# Designing a minibinder against HypA

The target is the bacterial hydrogenase maturation factor HypA: MHEVSIAQSLIQILEDEMGQFENAHLKSVRVRVGELSGVVPDALLFAFEVCSKGTVADGAVLHIEEVSARGFCNVCKEEFQLEVPFLICPKCGTSDIEVLSGRELEIDNMDVENEE

The starting design is a 94-residue minibinder: HNIPINGGPGGGPLNLEEYVKRSPLSDLLSRGVVLFVQYRKRREDVDSGRIKYRISDLRDKLAYQIKAHQLKLDSDENIARLLQEIVDFLKANQ

Folding the sequences together gives this model.
Amino acid sequence: MHEVSIAQSLIQILEDEMGQFENAHLKSVRVRVGELSGVVPDALLFAFEVCSKGTVADGAVLHIEEVSARGFCNVCKEEFQLEVPFLICPKCGTSDIEVLSGRELEIDNMDVENEE
Amino acid sequence: HNIPINGGPGGGPLNLEEYVKRSPLSDLLSRGVVLFVQYRKRREDVDSGRIKYRISDLRDKLAYQIKAHQLKLDSDENIARLLQEIVDFLKANQ
């Protein structure tokens, strides 16, 4: 579990990005978090709130998009929702699958507002 | 102004995992934060006003320590201080 380290890195990246603006503040940031990431969304939200105090991200809203764990069965030729943490086809029980989504831990965008 | 953040090979969404600097102490603080938010979620359904007040008090103590000491979460001492506040809260509100 590393939600605090994620929050710290996110804030550093946001500070770097905000350095290119004058008289602006960060309103929000959107992050995509997959079910297979091992990240607890509520813990990341709290870690961000605490870590952001006194930074350019202070008062900004962290929006977390949770991404479902989806797989493709190479035997059944069907897409299915993974039962995390199991990487098996629920129809035939094979482990011959491809993970299509659920490993995401990504910054998507930020919303910046001029202070005028 | 919505601004995309792209930084990976090929210009896609920036992968946070590649930028994370982990330490044993920051990982332990993350475990403490998980326990705290799970505690908060459990108590929201059966909550008395006293428990909501104590949860808000923890948040304020953490924010105060960061601001009053000009602390950044860039050192083990600062992380250990915040972890101790979470541990003390969980022990006091079992």

The site has two parts. The binder's N-terminal strand and loop run along target strand residues L105 to V112, pairing backbone to backbone. Its helices cover the target's N-terminus and a helical patch around A43, F46 and V50.

All structures and binding effects here are computed, reflecting how a prediction model judges the interface, and none is measured. Mutations are always in the binder, and each mutant is built on and compared with the best design so far.

## L16I and I79L

L16I with I79L is predicted to boost binding, and both are carried forward. Loop residue 16 keeps its backbone hydrogen bond to target L105 and stays against V31 and I107, trading L10 for E106. In the third helix, L79 now grazes target V4 and Q8. Either swap may improve the hydrophobic fit.

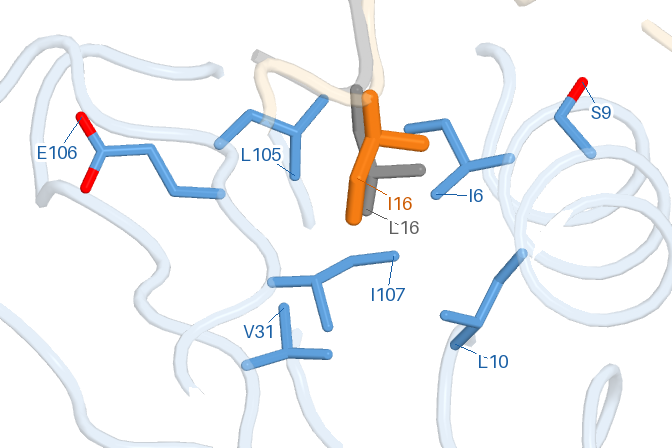
L16I near target V31, L105 and I107, with the old side chain gray, the new one orange and target residues blue. The close-ups each come from a single predicted structure, whose polar contacts are dashed; the text counts only contacts that most of the models share.

## S26L, S30L, R81D and L82M

With S26L, S30L, R81D and L82M, predicted affinity is much lower, and no reliable complex emerges. In the first helix, S30 hydrogen-bonds to the backbone of target E3 and V4. Leucine lacks the hydroxyl for this and may crowd the site, though the other mutations could also be responsible.

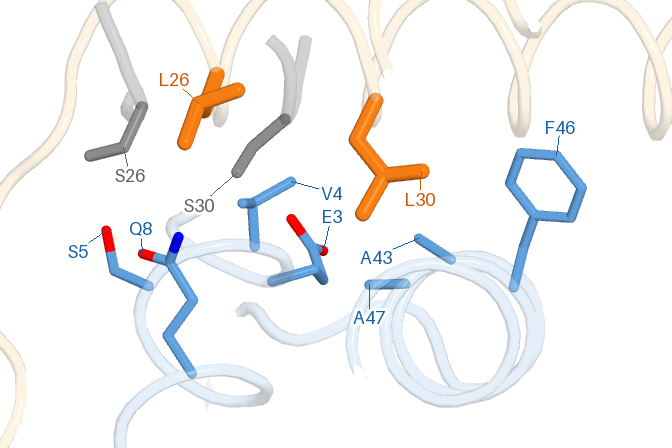
S30L and S26L near target E3, V4 and S5.

## E17V and L82A

The E17V, L82A mutant is predicted to bind far more weakly. V17 stays against target L105 but loses glutamate's hydrogen bond to target H2. L82 reaches target V4, F46 and V50, whereas the shorter alanine reaches only V50. Both losses plausibly contribute.

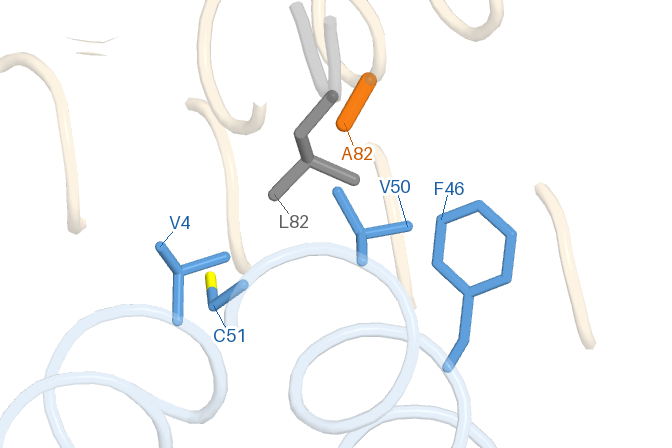
L82A near target V4, F46 and V50.

## I3P, I16L, V34L and L82K

Combining I3P, I16L, V34L and L82K is predicted to diminish binding sharply, leaving the binder's placement uncertain. Proline lacks the amide hydrogen with which I3 can pair with target M110, and K82 brings charge to a hydrophobic patch. These are likelier causes than the two conservative swaps.

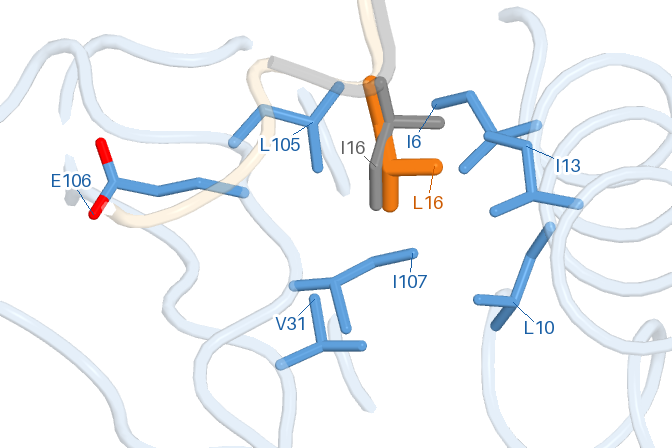
I16L near target V31, L105 and I107.

## I5P, P9T, L14I and L82K

Predicted affinity is far lower with I5P, P9T, L14I and L82K. P5 loses the backbone hydrogen bond to target D108 and the contact with M110, while K82 leaves target V4 and F46. I14 keeps its pairing with target I107, and position 9 has no lasting contact, so suspicion falls on positions 5 and 82.

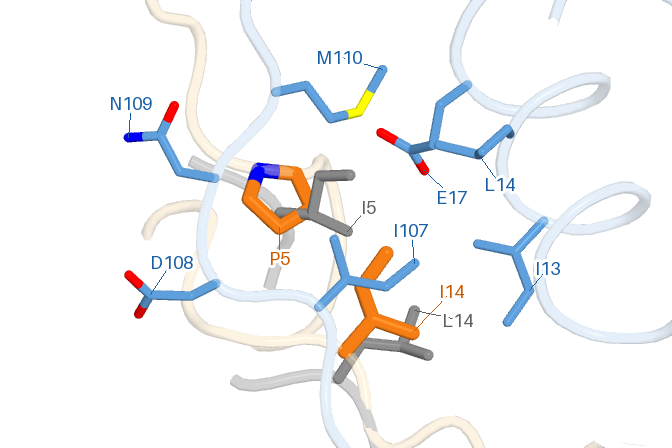
I5P and L14I near target I13, I107, D108 and M110.

## L14D, E17A, R40P and R81N

The mutant carrying L14D, E17A, R40P and R81N is predicted to bind much more weakly and has no dependable binding mode. D14 puts a charge where leucine meets target I13 and I107, and A17 cannot form a side-chain hydrogen bond to target H2. Proline may also disrupt the binder's first helix.

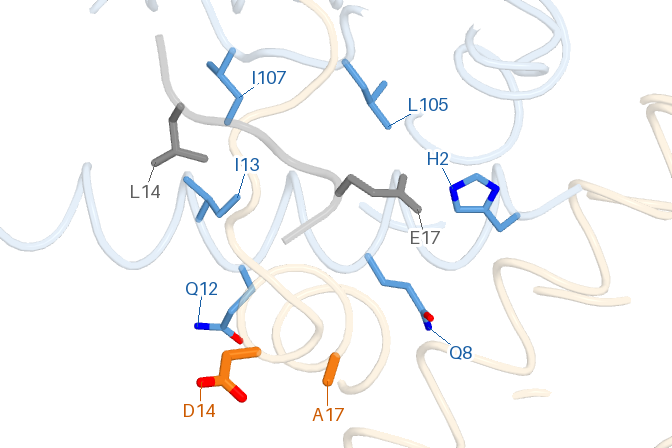
L14D and E17A, laid onto the earlier design's pose, near target H2, I13 and I107.

## I5R, I16V, R22Y and S26V

I5R, I16V, R22Y and S26V leave predicted affinity about unchanged and are not kept. R5 preserves the backbone bond to target D108, giving up M110 but forming a salt bridge with target E17. V16 still pairs with target L105, and Y22 still touches target H2. Binder E17 loses its bond to H2, so gains and losses may cancel.

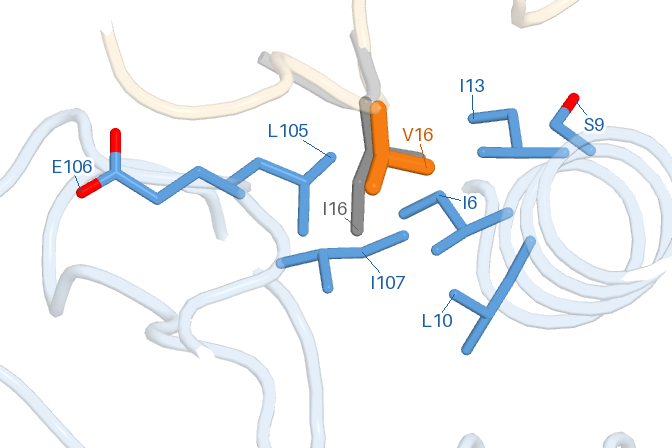
I16V near target L10, I13, L105 and I107.

## R31E and H69Q

The R31E, H69Q mutant is predicted to bind more tightly and becomes the best design so far. The contacts do not explain why: helix residue 31 touches target M1 before and after, and residue 69 has no persistent contact in either form. Reversing the charge near the target's amino terminus might help, but this is untested.

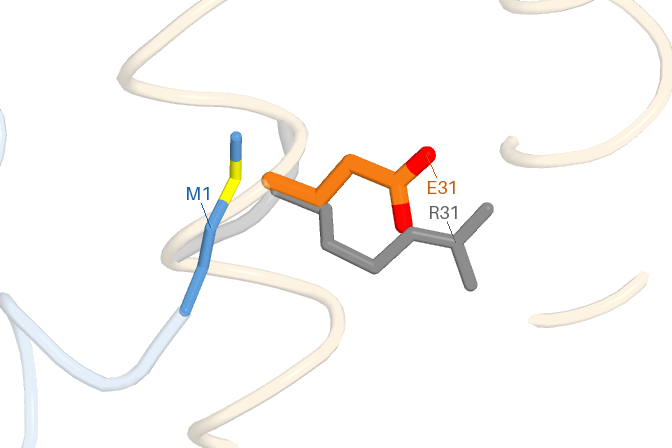
R31E beside target M1.

## I3M and V33A

I3M with V33A has little effect on predicted binding, and neither is retained. M3 keeps the backbone pairing with target M110 and touches F21, but its side chain leaves M110 and V112. A33 keeps target F46 and loses A43. Both positions appear to tolerate some loss of packing.

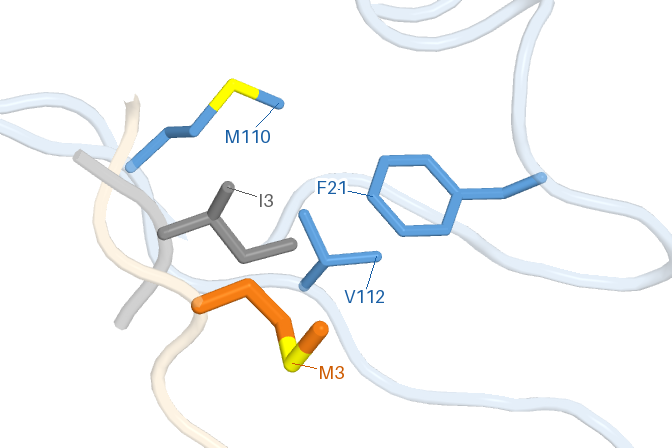
I3M near target F21, M110 and V112.

## G12S, L14I, D45H and L83A

Predicted affinity is higher with G12S, L14I, D45H and L83A, and all four are carried forward. Like leucine, I14 lies against target I13 and pairs with the I107 backbone. The other three make no regular target contact, so the interface offers no clear explanation. The earlier loss in a mutant containing L14I probably came from its companions.

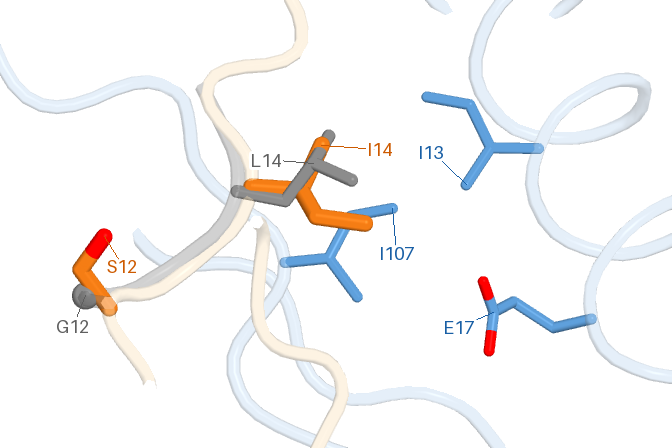
L14I and G12S, with target I13, E17 and I107.

## I16Q, Y19Q, D27F and N78W

Together, I16Q, Y19Q, D27F and N78W are predicted to diminish binding greatly, and the model finds no convincing complex. Glutamines replace side chains that meet hydrophobic target residues: V31, L105 and I107 for I16, and I13 for Y19. Bulky W78 is also unlikely to reproduce asparagine's hydrogen bonds to the backbone of target C51 and K53.

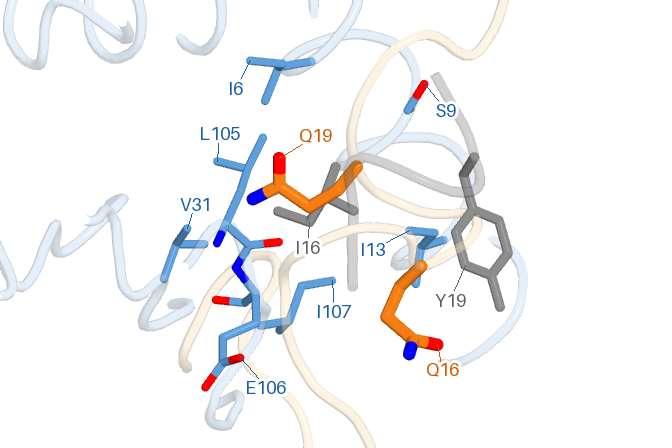
I16Q and Y19Q, laid onto the earlier design's pose, near target I13, V31, L105 and I107.

## P13R and L29N

The P13R, L29N mutant is predicted to bind far more weakly, with no trustworthy placement. P13 rests against target E106 and L29 only brushes target V4, so contacts hardly explain so large a drop. Proline may brace the binder's loop, or leucine may support its fold.

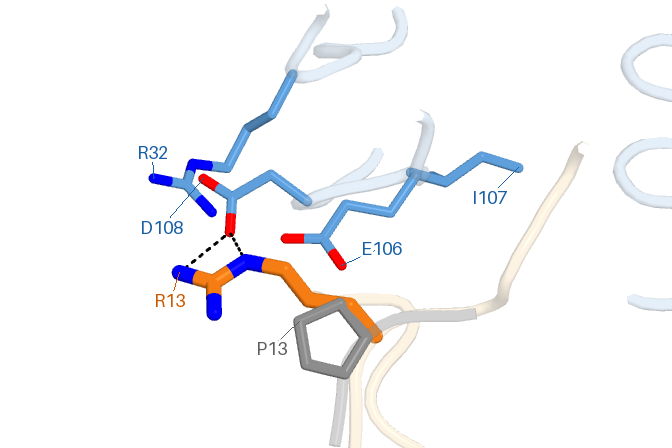
P13R near target R32, E106 and D108.

## I5V, I16A, R22L and N78S

With I5V, I16A, R22L and N78S, predicted affinity is much lower and the docking is unresolved. Every side chain shrinks at a contact: I5 by target I107 and M110, I16 by V31 and L105, R22 by H2, and N78 by C51 and K53. The cost may be cumulative.

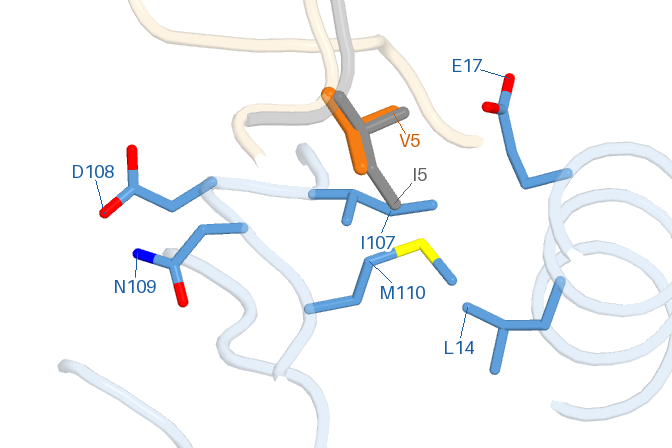
I5V near target I107, N109 and M110.

## E17H, V20T, D27Q and N78T

E17H, V20T, D27Q and N78T are predicted to diminish binding substantially. H17 loses target H2 and only skims L105. T78 still touches target C51 but loses the hydrogen bonds to the C51 and K53 backbone. T20 keeps its contacts and position 27 stays marginal, so the lost polar interactions are the likelier cause.

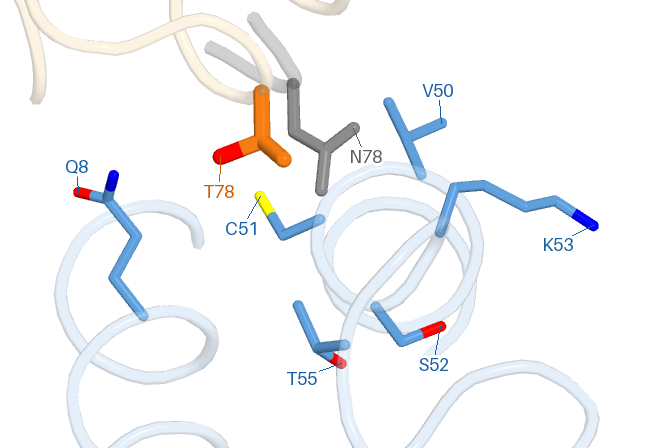
N78T near target V50, C51 and K53.

## I5P, P13I, L82K and A83V

The mutant with I5P, P13I, L82K and A83V is predicted to bind much more weakly. I13 still meets target E106, and V83 has no stable contact. P5 again loses the backbone bond to target D108, and K82 exchanges target V4, F46 and V50 for C51. Since I5P and L82K again appear together, their effects cannot be separated.

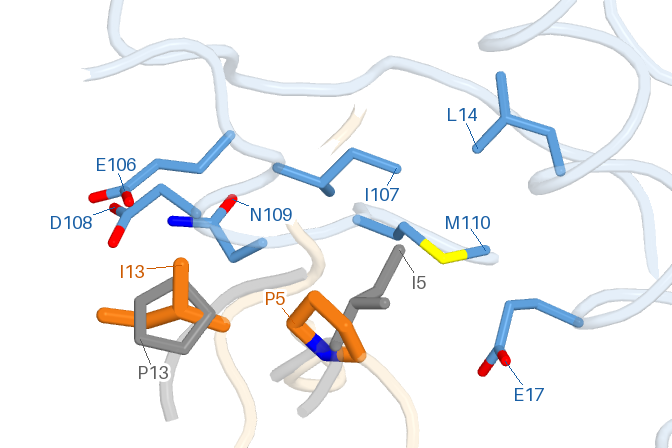
I5P and P13I near target E106, I107, D108 and M110.

## V20A, S23T, R43L and K72G

V20A, S23T, R43L and K72G are predicted to boost binding and are all kept. Loop residue A20 stays against target S5 but releases I6. Binder I16 now reaches target I6 and S9, and hydrogen-bonds to S9 through its backbone. The smaller alanine may let the loop settle differently, although the other three mutations, without sustained target contacts, could contribute.

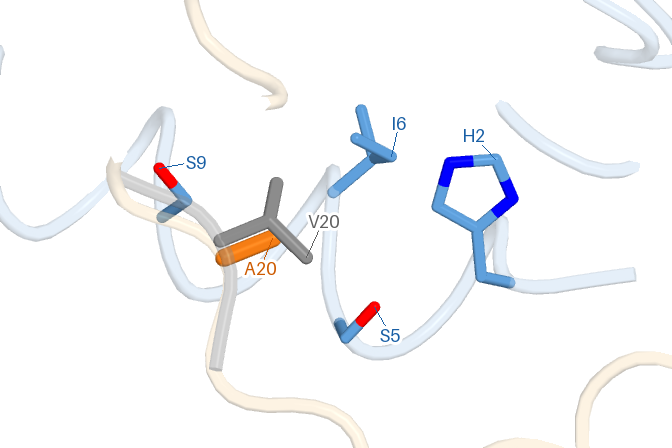
V20A near target S5, I6 and S9.

## The resulting design

The best design overall carries G12S, L14I, L16I, V20A, S23T, R31E, R43L, D45H, H69Q, K72G, I79L and L83A. Its modelled interface is confident, and its predicted affinity is far higher than at the start.

Its sequence is: HNIPINGGPGGSPINIEEYAKRTPLSDLLSEGVVLFVQYRKRLEHVDSGRIKYRISDLRDKLAYQIKAQQLGLDSDENLARLAQEIVDFLKANQ

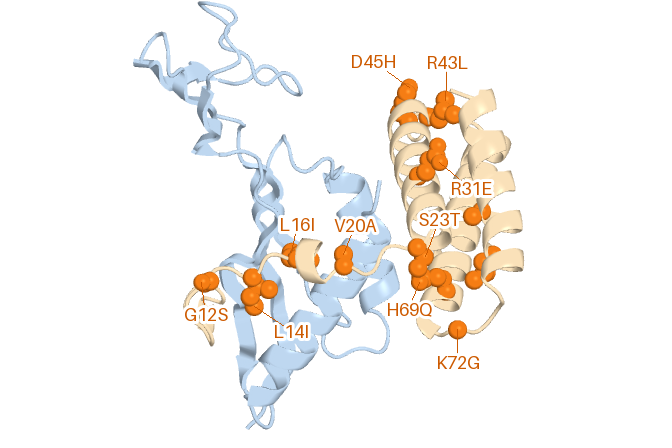
The final complex, with the target pale blue, the binder pale orange and side chains that differ from the start as orange spheres.

## What HypA wants from a binder

Because mutations came in groups, these preferences are inferences. The predictions favor an extended segment in which binder positions 1, 3, 5, 14 and 16 pair with the backbone of target L105 to V112. Proline at 3 or 5 is best avoided, while proline at 13 is worth keeping. Position 16 suits a branched hydrophobic residue, with isoleucine favored and valine tolerated. Position 14 suits isoleucine or leucine, position 3 accepts methionine, and position 5 accepts arginine beside target E17.

Near the target's N-terminus, the predictions favor binder E17 for bonding to H2, a small hydroxyl side chain at 30, and room for alanine at 20.

Over target A43, F46 and V50, they favor hydrophobic helix residues such as binder V33, F36, L62 and I66, with polar groups nearby to meet the target backbone at C51 and K53. Binder N78 and L82 are not among the final design's main contacts, yet every mutant replacing either has much lower predicted affinity, so both are best left in place.